# Redesigning a nanobody against Bradyrhizobium excinuclease ABC subunit C

The target, excinuclease ABC subunit C or possibly one domain of it: MSFFVYILASKRNGTLYIGVTNDLARRVGEHKAKLIPGFTRQYDVTLLVNFETFESVLEARSREHSLKRWRRAWKFKLIEDLNPDWRDLTDELNALAT

The starting binder, a 116-residue nanobody: EVKLVESGGGLVQPGGSLRLSCAASGSLSSFLIMGWYRQTPGKQRDLVADITSRGSTFYGDSVKGRFTISRDNTKNTVYLQMNSLKPEDTAVYYCYGLGSGRKNYWGQGTQVTVSS

The target site combines helical stretches (L58 to R69, W74 to L82), a strand (N50 to F54) and nearby loop residues such as W70. The nanobody's CDR1 and CDR2 loops face the region around target L78, CDR3 runs along the strand, and framework residues meet target E59 and R63. Numbering is sequential along each chain, not an antibody scheme.

All structures and binding outcomes here are predictions, and none has been measured. Each design is built on, and compared with, the best so far, called the reference. Changed residues always belong to the nanobody, and the partners they touch belong to the target.

## Design 1: R54D, R102Y

R54 in CDR2 rests against target D81. R102 in CDR3 lies on target F51 and hydrogen bonds to N50 and the strand's backbone. What happens with aspartate and tyrosine in their places?

Result: The design scores far below the reference, with no reliable binding pose. Aspartate may repel D81, and tyrosine cannot reproduce arginine's hydrogen bonding.

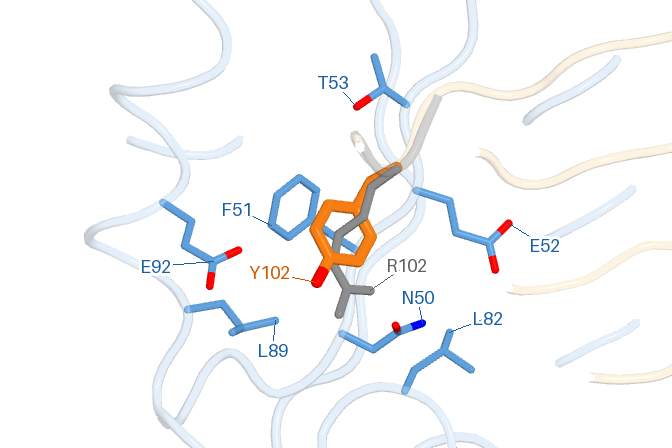
R102Y overlaid on the reference pose near target N50, F51 and T53, with the old side chain gray, the new one orange and target residues blue. Only one of the repeated predictions is pictured each time, with dashes for its possible hydrogen bonds; the discussion ignores those that don't recur across predictions.

## Design 2: L98I, R102K

L98 in CDR3 sits against target E52, near R102's bonds to the strand. Can isoleucine and lysine, both close relatives, stand in?

Result: Predicted affinity decreases sharply, and no dependable pose emerges. Lysine keeps the charge, so arginine's flat, multi-donor tip may be what matters, though L98I could also be responsible.

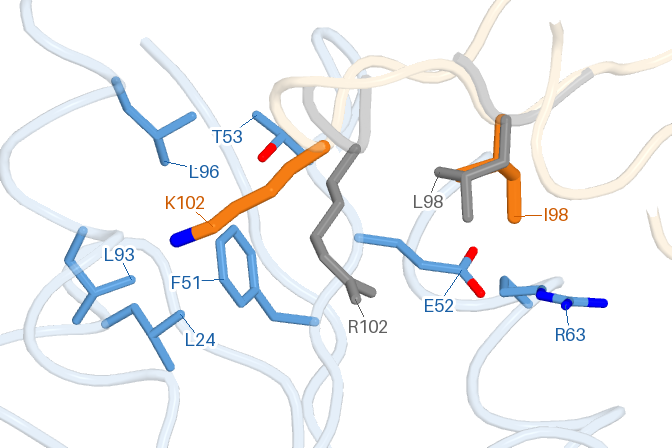
R102K and L98I overlaid on the reference pose near target F51, E52 and T53.

## Design 3: S56T, F58R, R102Y

In CDR2, S56 touches target K77 and hydrogen bonds to D81, while F58 nestles among W70, W74, K77 and L78. R102 holds the strand. How do threonine, arginine and tyrosine fare?

Result: The calculation strongly disfavors them and cannot place the nanobody with confidence. Besides the loss of R102, a positive charge in F58's largely hydrophobic patch is a plausible cost.

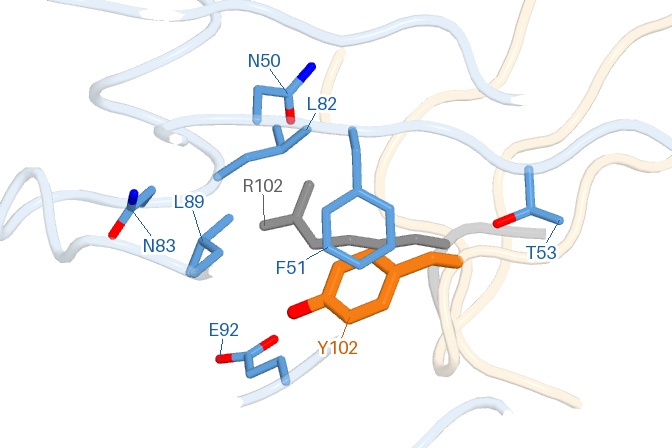
R102Y overlaid on the reference pose near target N50, F51 and T53.

## Design 4: L32V, I33V, S56N

In CDR1, L32 touches target L82 and I33 touches L78 and L82. S56 bonds to D81. What do two valines and an asparagine do?

Result: The modelled interface deteriorates. V32 still reaches L82, but V33 only grazes L78 and N56 finds no steady partner. Nanobody T52 also loses its bond to D81. Shorter hydrophobic side chains and the missing hydroxyl probably loosen the hold on this helix.

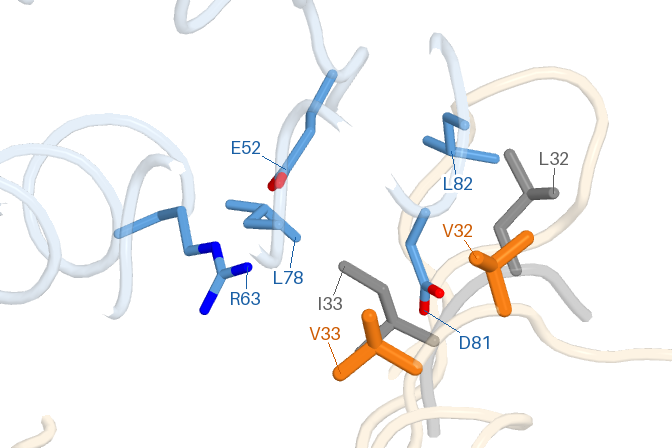
I33V and L32V near target L78, D81 and L82.

## Design 5: S56T, G101N, K103I

S56 meets target K77 and D81. In CDR3, G101 brushes target L96 and K103 forms a salt bridge with E55. What follows from threonine, asparagine and isoleucine here?

Result: Predicted affinity increases, and this becomes the reference. T56 keeps serine's contacts, N101 still brushes L96, and I103 gives up the salt bridge to graze T53. Nanobody Y37 and Y96 also lose hydrogen bonds, so the contacts do not explain the gain.

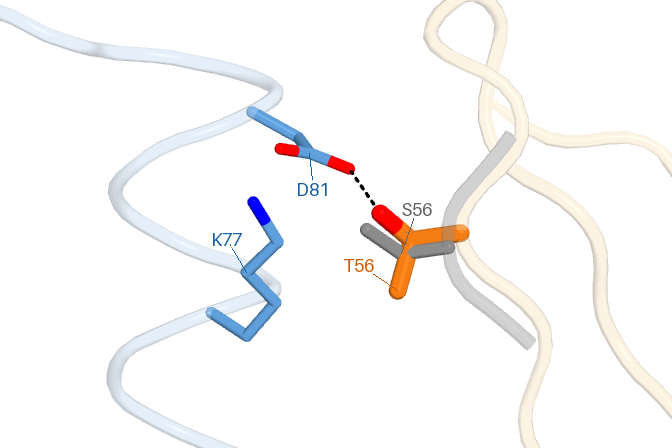
S56T beside target K77 and D81.

## Design 6: T52A, R102H

T52 in CDR2 hydrogen bonds to target D81 and touches L82, while R102 bonds along the strand. Will alanine and histidine serve?

Result: These changes are expected to hurt badly, and the pose is uncertain. Alanine has no hydroxyl for D81, and histidine probably lacks arginine's reach.

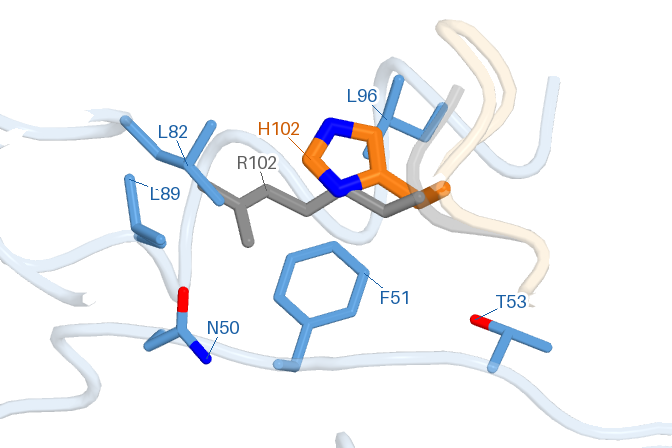
R102H near target N50, F51 and T53.

## Design 7: F58I, Y59N, L98W

F58 lies against target W70, W74 and L78, its neighbor Y59 skims W74, and L98 touches E52. How does the site take isoleucine, asparagine and tryptophan?

Result: The design falls far below the reference, without a trustworthy pose. Isoleucine removes a flat ring from beside the target's tryptophans, and W98 may crowd the strand.

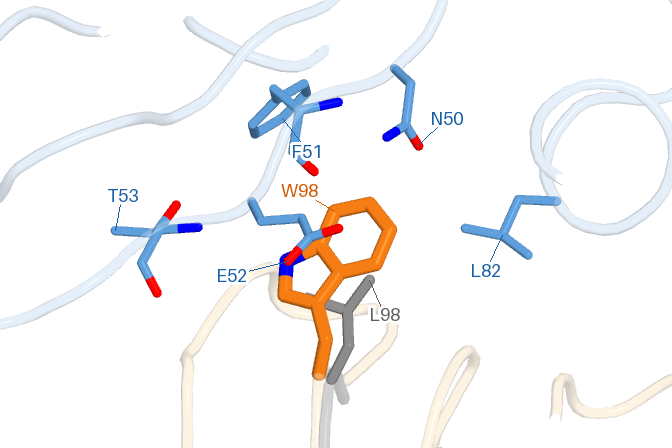
L98W overlaid on the reference pose near target F51, E52 and L82.

## Design 8: I33P, R54G, N101P

I33 contacts target L78 and L82, R54 leans on D81 and bonds to its backbone, and N101 brushes L96. What do two prolines and a glycine bring?

Result: Predicted affinity drops steeply, and no clear pose is found. Proline restricts the backbone and glycine frees it, so any of the three loops could be reshaped.

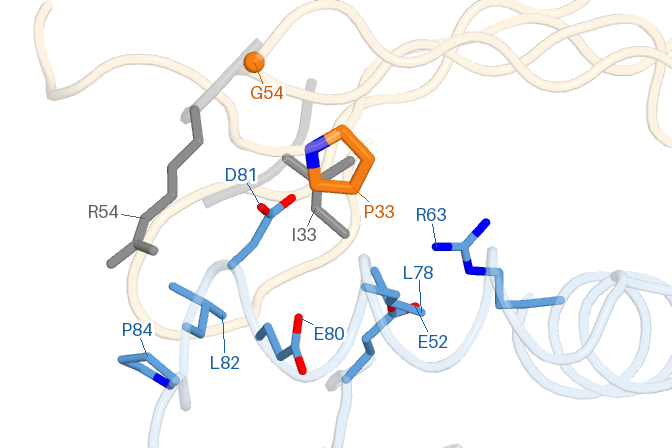
I33P and R54G near target L78, D81 and L82.

## Design 9: I33L, N104T

I33 sits on target L78 and L82. N104 in CDR3 hydrogen bonds to E52, pairs backbones with T53 and touches F54. How do leucine and threonine compare?

Result: The modelled interface improves, and both changes carry forward into the new reference. L33 contacts only L78. T104 trades the E52 bond for one to T53's backbone and keeps the other contacts. Framework Y37 and Q44 gain bonds to target R63 and S62. Threonine favors extended backbones and may steady the strand pairing, though its effect is not isolated.

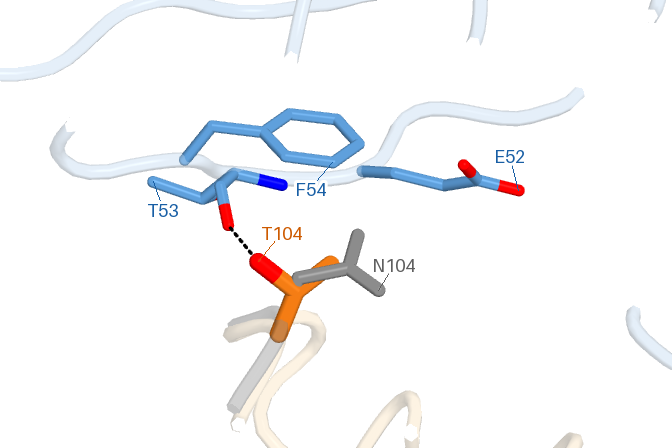
N104T beside target E52, T53 and F54.

## Design 10: T56V, Y59G, I103P

T56 bonds to target D81, while Y59 and I103 lightly touch W74 and T53. What if they become valine, glycine and proline?

Result: The calculation heavily disfavors the design and settles on no pose. Valine has threonine's shape without its hydroxyl, and the other changes may disturb the backbone.

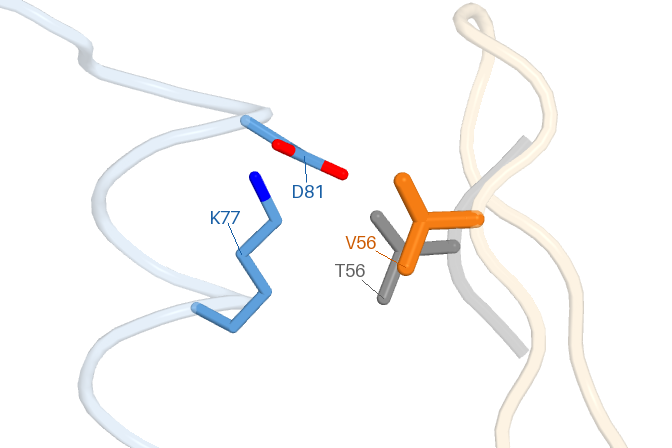
T56V overlaid on the reference pose beside target K77 and D81.

## Design 11: R54T, F58D, L98T

R54 rests on target D81, F58 covers the patch around W74, and L98 meets E52. How do smaller, polar side chains perform?

Result: They score far below the reference. T54 gains a hydrogen bond to D81, but D58 keeps only W70 and W74, losing K77 and L78, and T98 hardly reaches E52. The lost packing and a carboxylate against tryptophans likely outweigh the new bond.

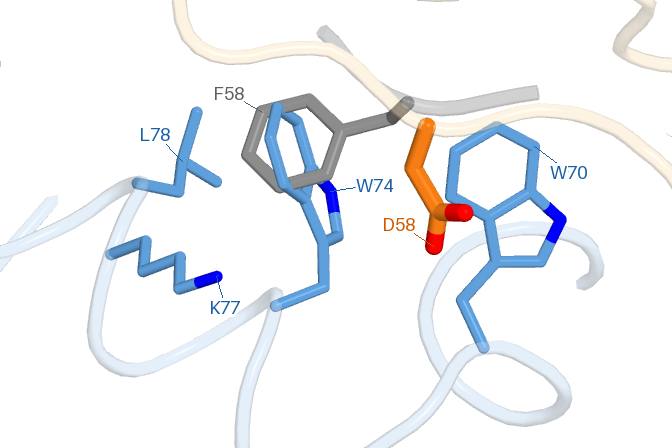
F58D among target W70, W74, K77 and L78.

## Design 12: T52S, R102I

T52 bonds to target D81 and touches L82. R102 now bonds to L82's backbone as well as the strand. Can serine and isoleucine take over?

Result: A large decrease in affinity is predicted, with no reliable pose. Serine keeps a hydroxyl, so suspicion falls mainly on isoleucine, whose side chain cannot hydrogen bond.

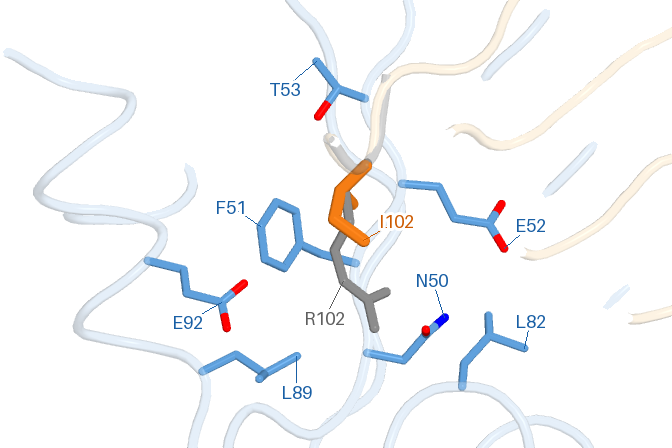
R102I overlaid on the reference pose near target N50, F51 and L82.

## Design 13: T52V, R54L, L98H

T52 and R54 both meet target D81, and L98 touches E52. What is the effect of valine, leucine and histidine?

Result: The modelled interface deteriorates severely. H98 adds a bond to target F51's backbone, but V52 loses the D81 bond and the L82 contact, and nanobody L33 leaves L78. With V52 and L54 against it, D81's charge is probably poorly satisfied.

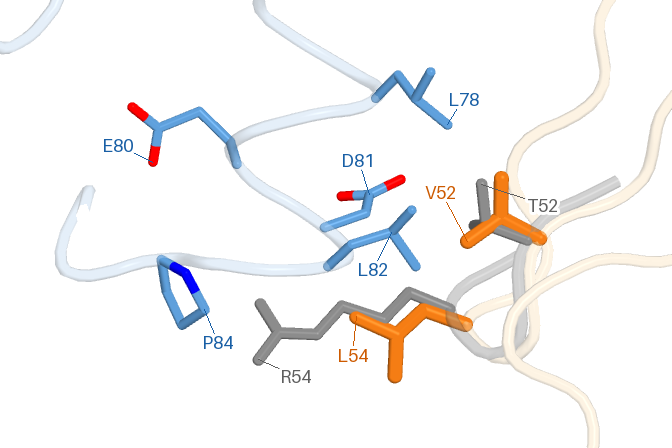
T52V and R54L near target D81 and L82.

## Design 14: L32I, L33I, F58W

L32 touches target L82, L33 touches L78, and F58 occupies the tryptophan patch. How do two isoleucines and a larger ring fit?

Result: The design is strongly disfavored by the calculation. The new residues keep all their partners, and I33 adds L82, so their contacts do not explain it. Framework bonds to target S62 disappear, perhaps because the bulkier W58 shifts the nanobody.

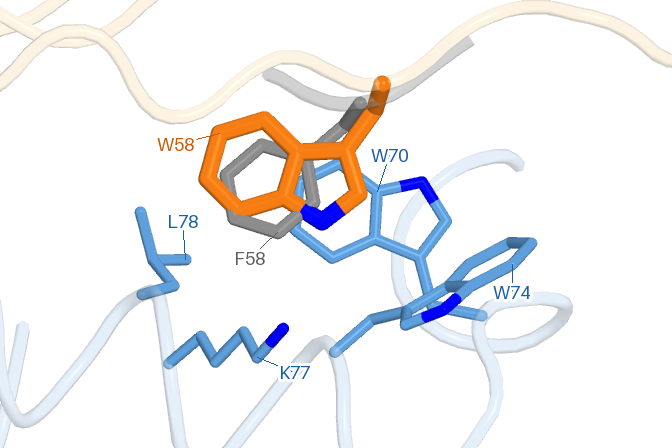
F58W among target W70, W74, K77 and L78.

## Design 15: L33I, T56V, F58E

L33 meets target L78, T56 bonds to D81, and F58 lies against W70 and W74. What do isoleucine, valine and glutamate do?

Result: This set is expected to hurt greatly, and it yields no dependable pose. A charge in the hydrophobic patch and a lost hydroxyl at D81 are the likely causes.

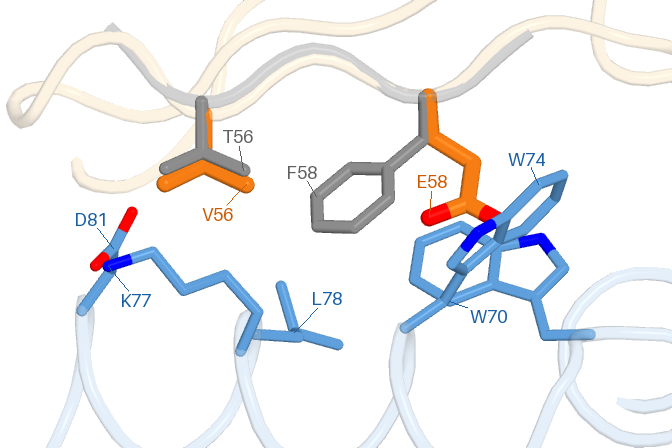
F58E and T56V overlaid on the reference pose near target W70, W74 and D81.

## Design 16: L32F, T52W, I103L

L32 and T52 both touch target L82, T52 also bonds to D81, and I103 grazes T53. How are phenylalanine, tryptophan and leucine received?

Result: Predicted affinity decreases greatly, and the placement is uncertain. Two large rings may overcrowd L82, and tryptophan removes T52's hydroxyl.

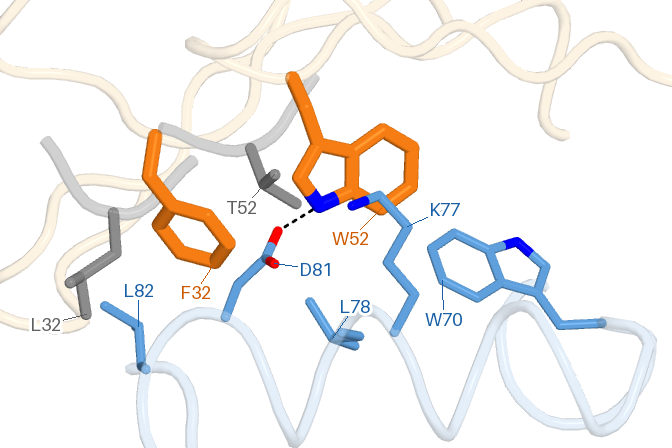
T52W and L32F near target L78, D81 and L82.

## Design 17: L33I, T56S, I103K

L33 touches target L78, T56 meets K77 and D81, and I103 grazes T53. What happens when all three return to their starting residues?

Result: The design scores about level with the reference, which stays. I33 regains L82, S56 keeps threonine's contacts, and K103 grazes T53 without restoring its salt bridge. Only G101N and N104T separate this design from the start, suggesting that one or both account for most of the earlier gains.

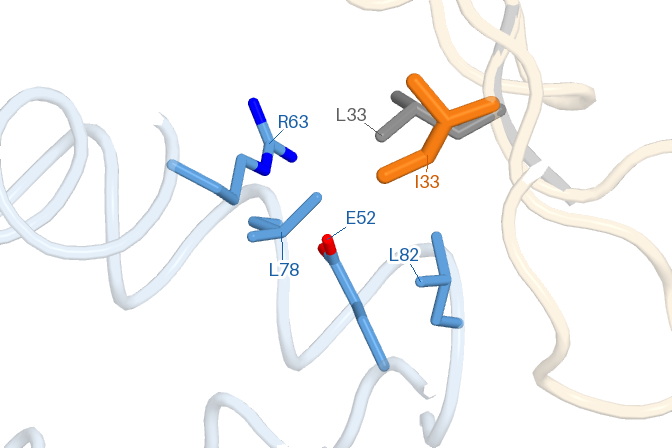
L33I near target L78 and L82.

## Design 18: R54G, L98F, I103K

R54 rests on target D81, L98 touches E52, and I103 skims T53. How do glycine, phenylalanine and lysine work together?

Result: They score below the reference. F98 spreads across F51, E52 and L82, but nanobody L32 and L33 lose their contacts. G54 only brushes D81, and K103 only brushes T53. The ring may displace CDR1 from the helix, though losing R54 could also contribute.

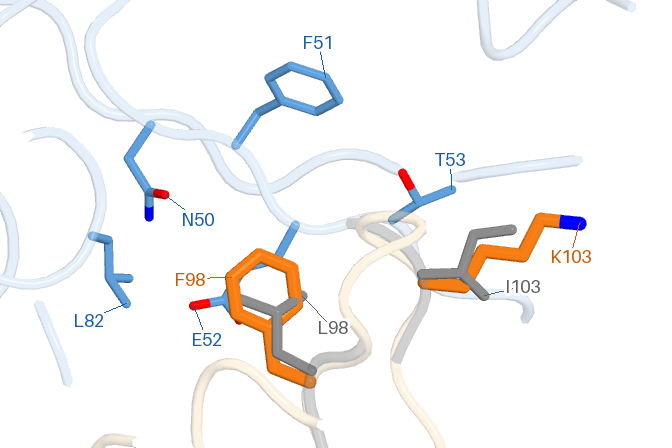
L98F and I103K near target F51, E52, T53 and L82.

## The final design

Design 9 is the best overall, carrying I33L, S56T, G101N, K103I and N104T. It scores far above the start, with a confidently predicted interface.

Its sequence: EVKLVESGGGLVQPGGSLRLSCAASGSLSSFLLMGWYRQTPGKQRDLVADITSRGTTFYGDSVKGRFTISRDNTKNTVYLQMNSLKPEDTAVYYCYGLGSNRITYWGQGTQVTVSS

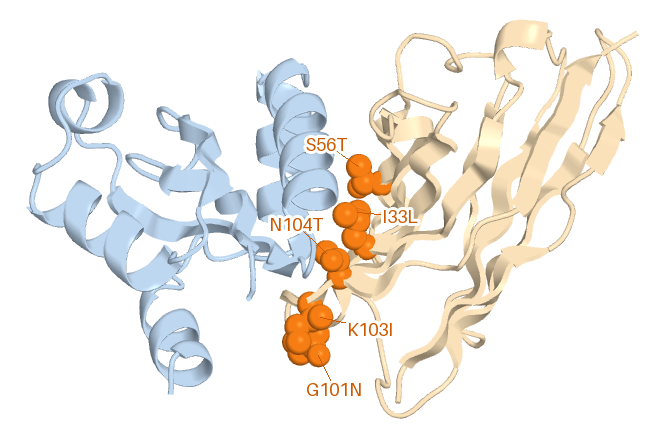
The final complex, with the target pale blue, the nanobody pale orange and the side chains that differ from the start as orange spheres.

## What this target wants from a binder

Because changes came in groups, single-position preferences are inferences. Along the target strand, the predictions favor arginine at nanobody position 102, bonding to N50 and the backbone, with threonine at 104 against T53 and F54. Every design replacing R102 loses its pose. Leucine is preferred at 98, asparagine at 101 may help, and 103 accepts isoleucine or lysine.

On the helical side, they favor phenylalanine at 58 for the target's tryptophan patch. Target D81 suits small hydroxyl side chains, threonine at 52 and threonine or serine at 56, with R54 alongside. Leucine at 32 and leucine or isoleucine at 33 cover target L82 and L78. The untested framework also contributes, notably through salt bridges from nanobody R45 to target E59 and from nanobody D50 to target R63.

The predictions argue against charges at 58, removing the hydroxyls near target D81, crowding target L82 with large rings, and adding proline or glycine to the loops.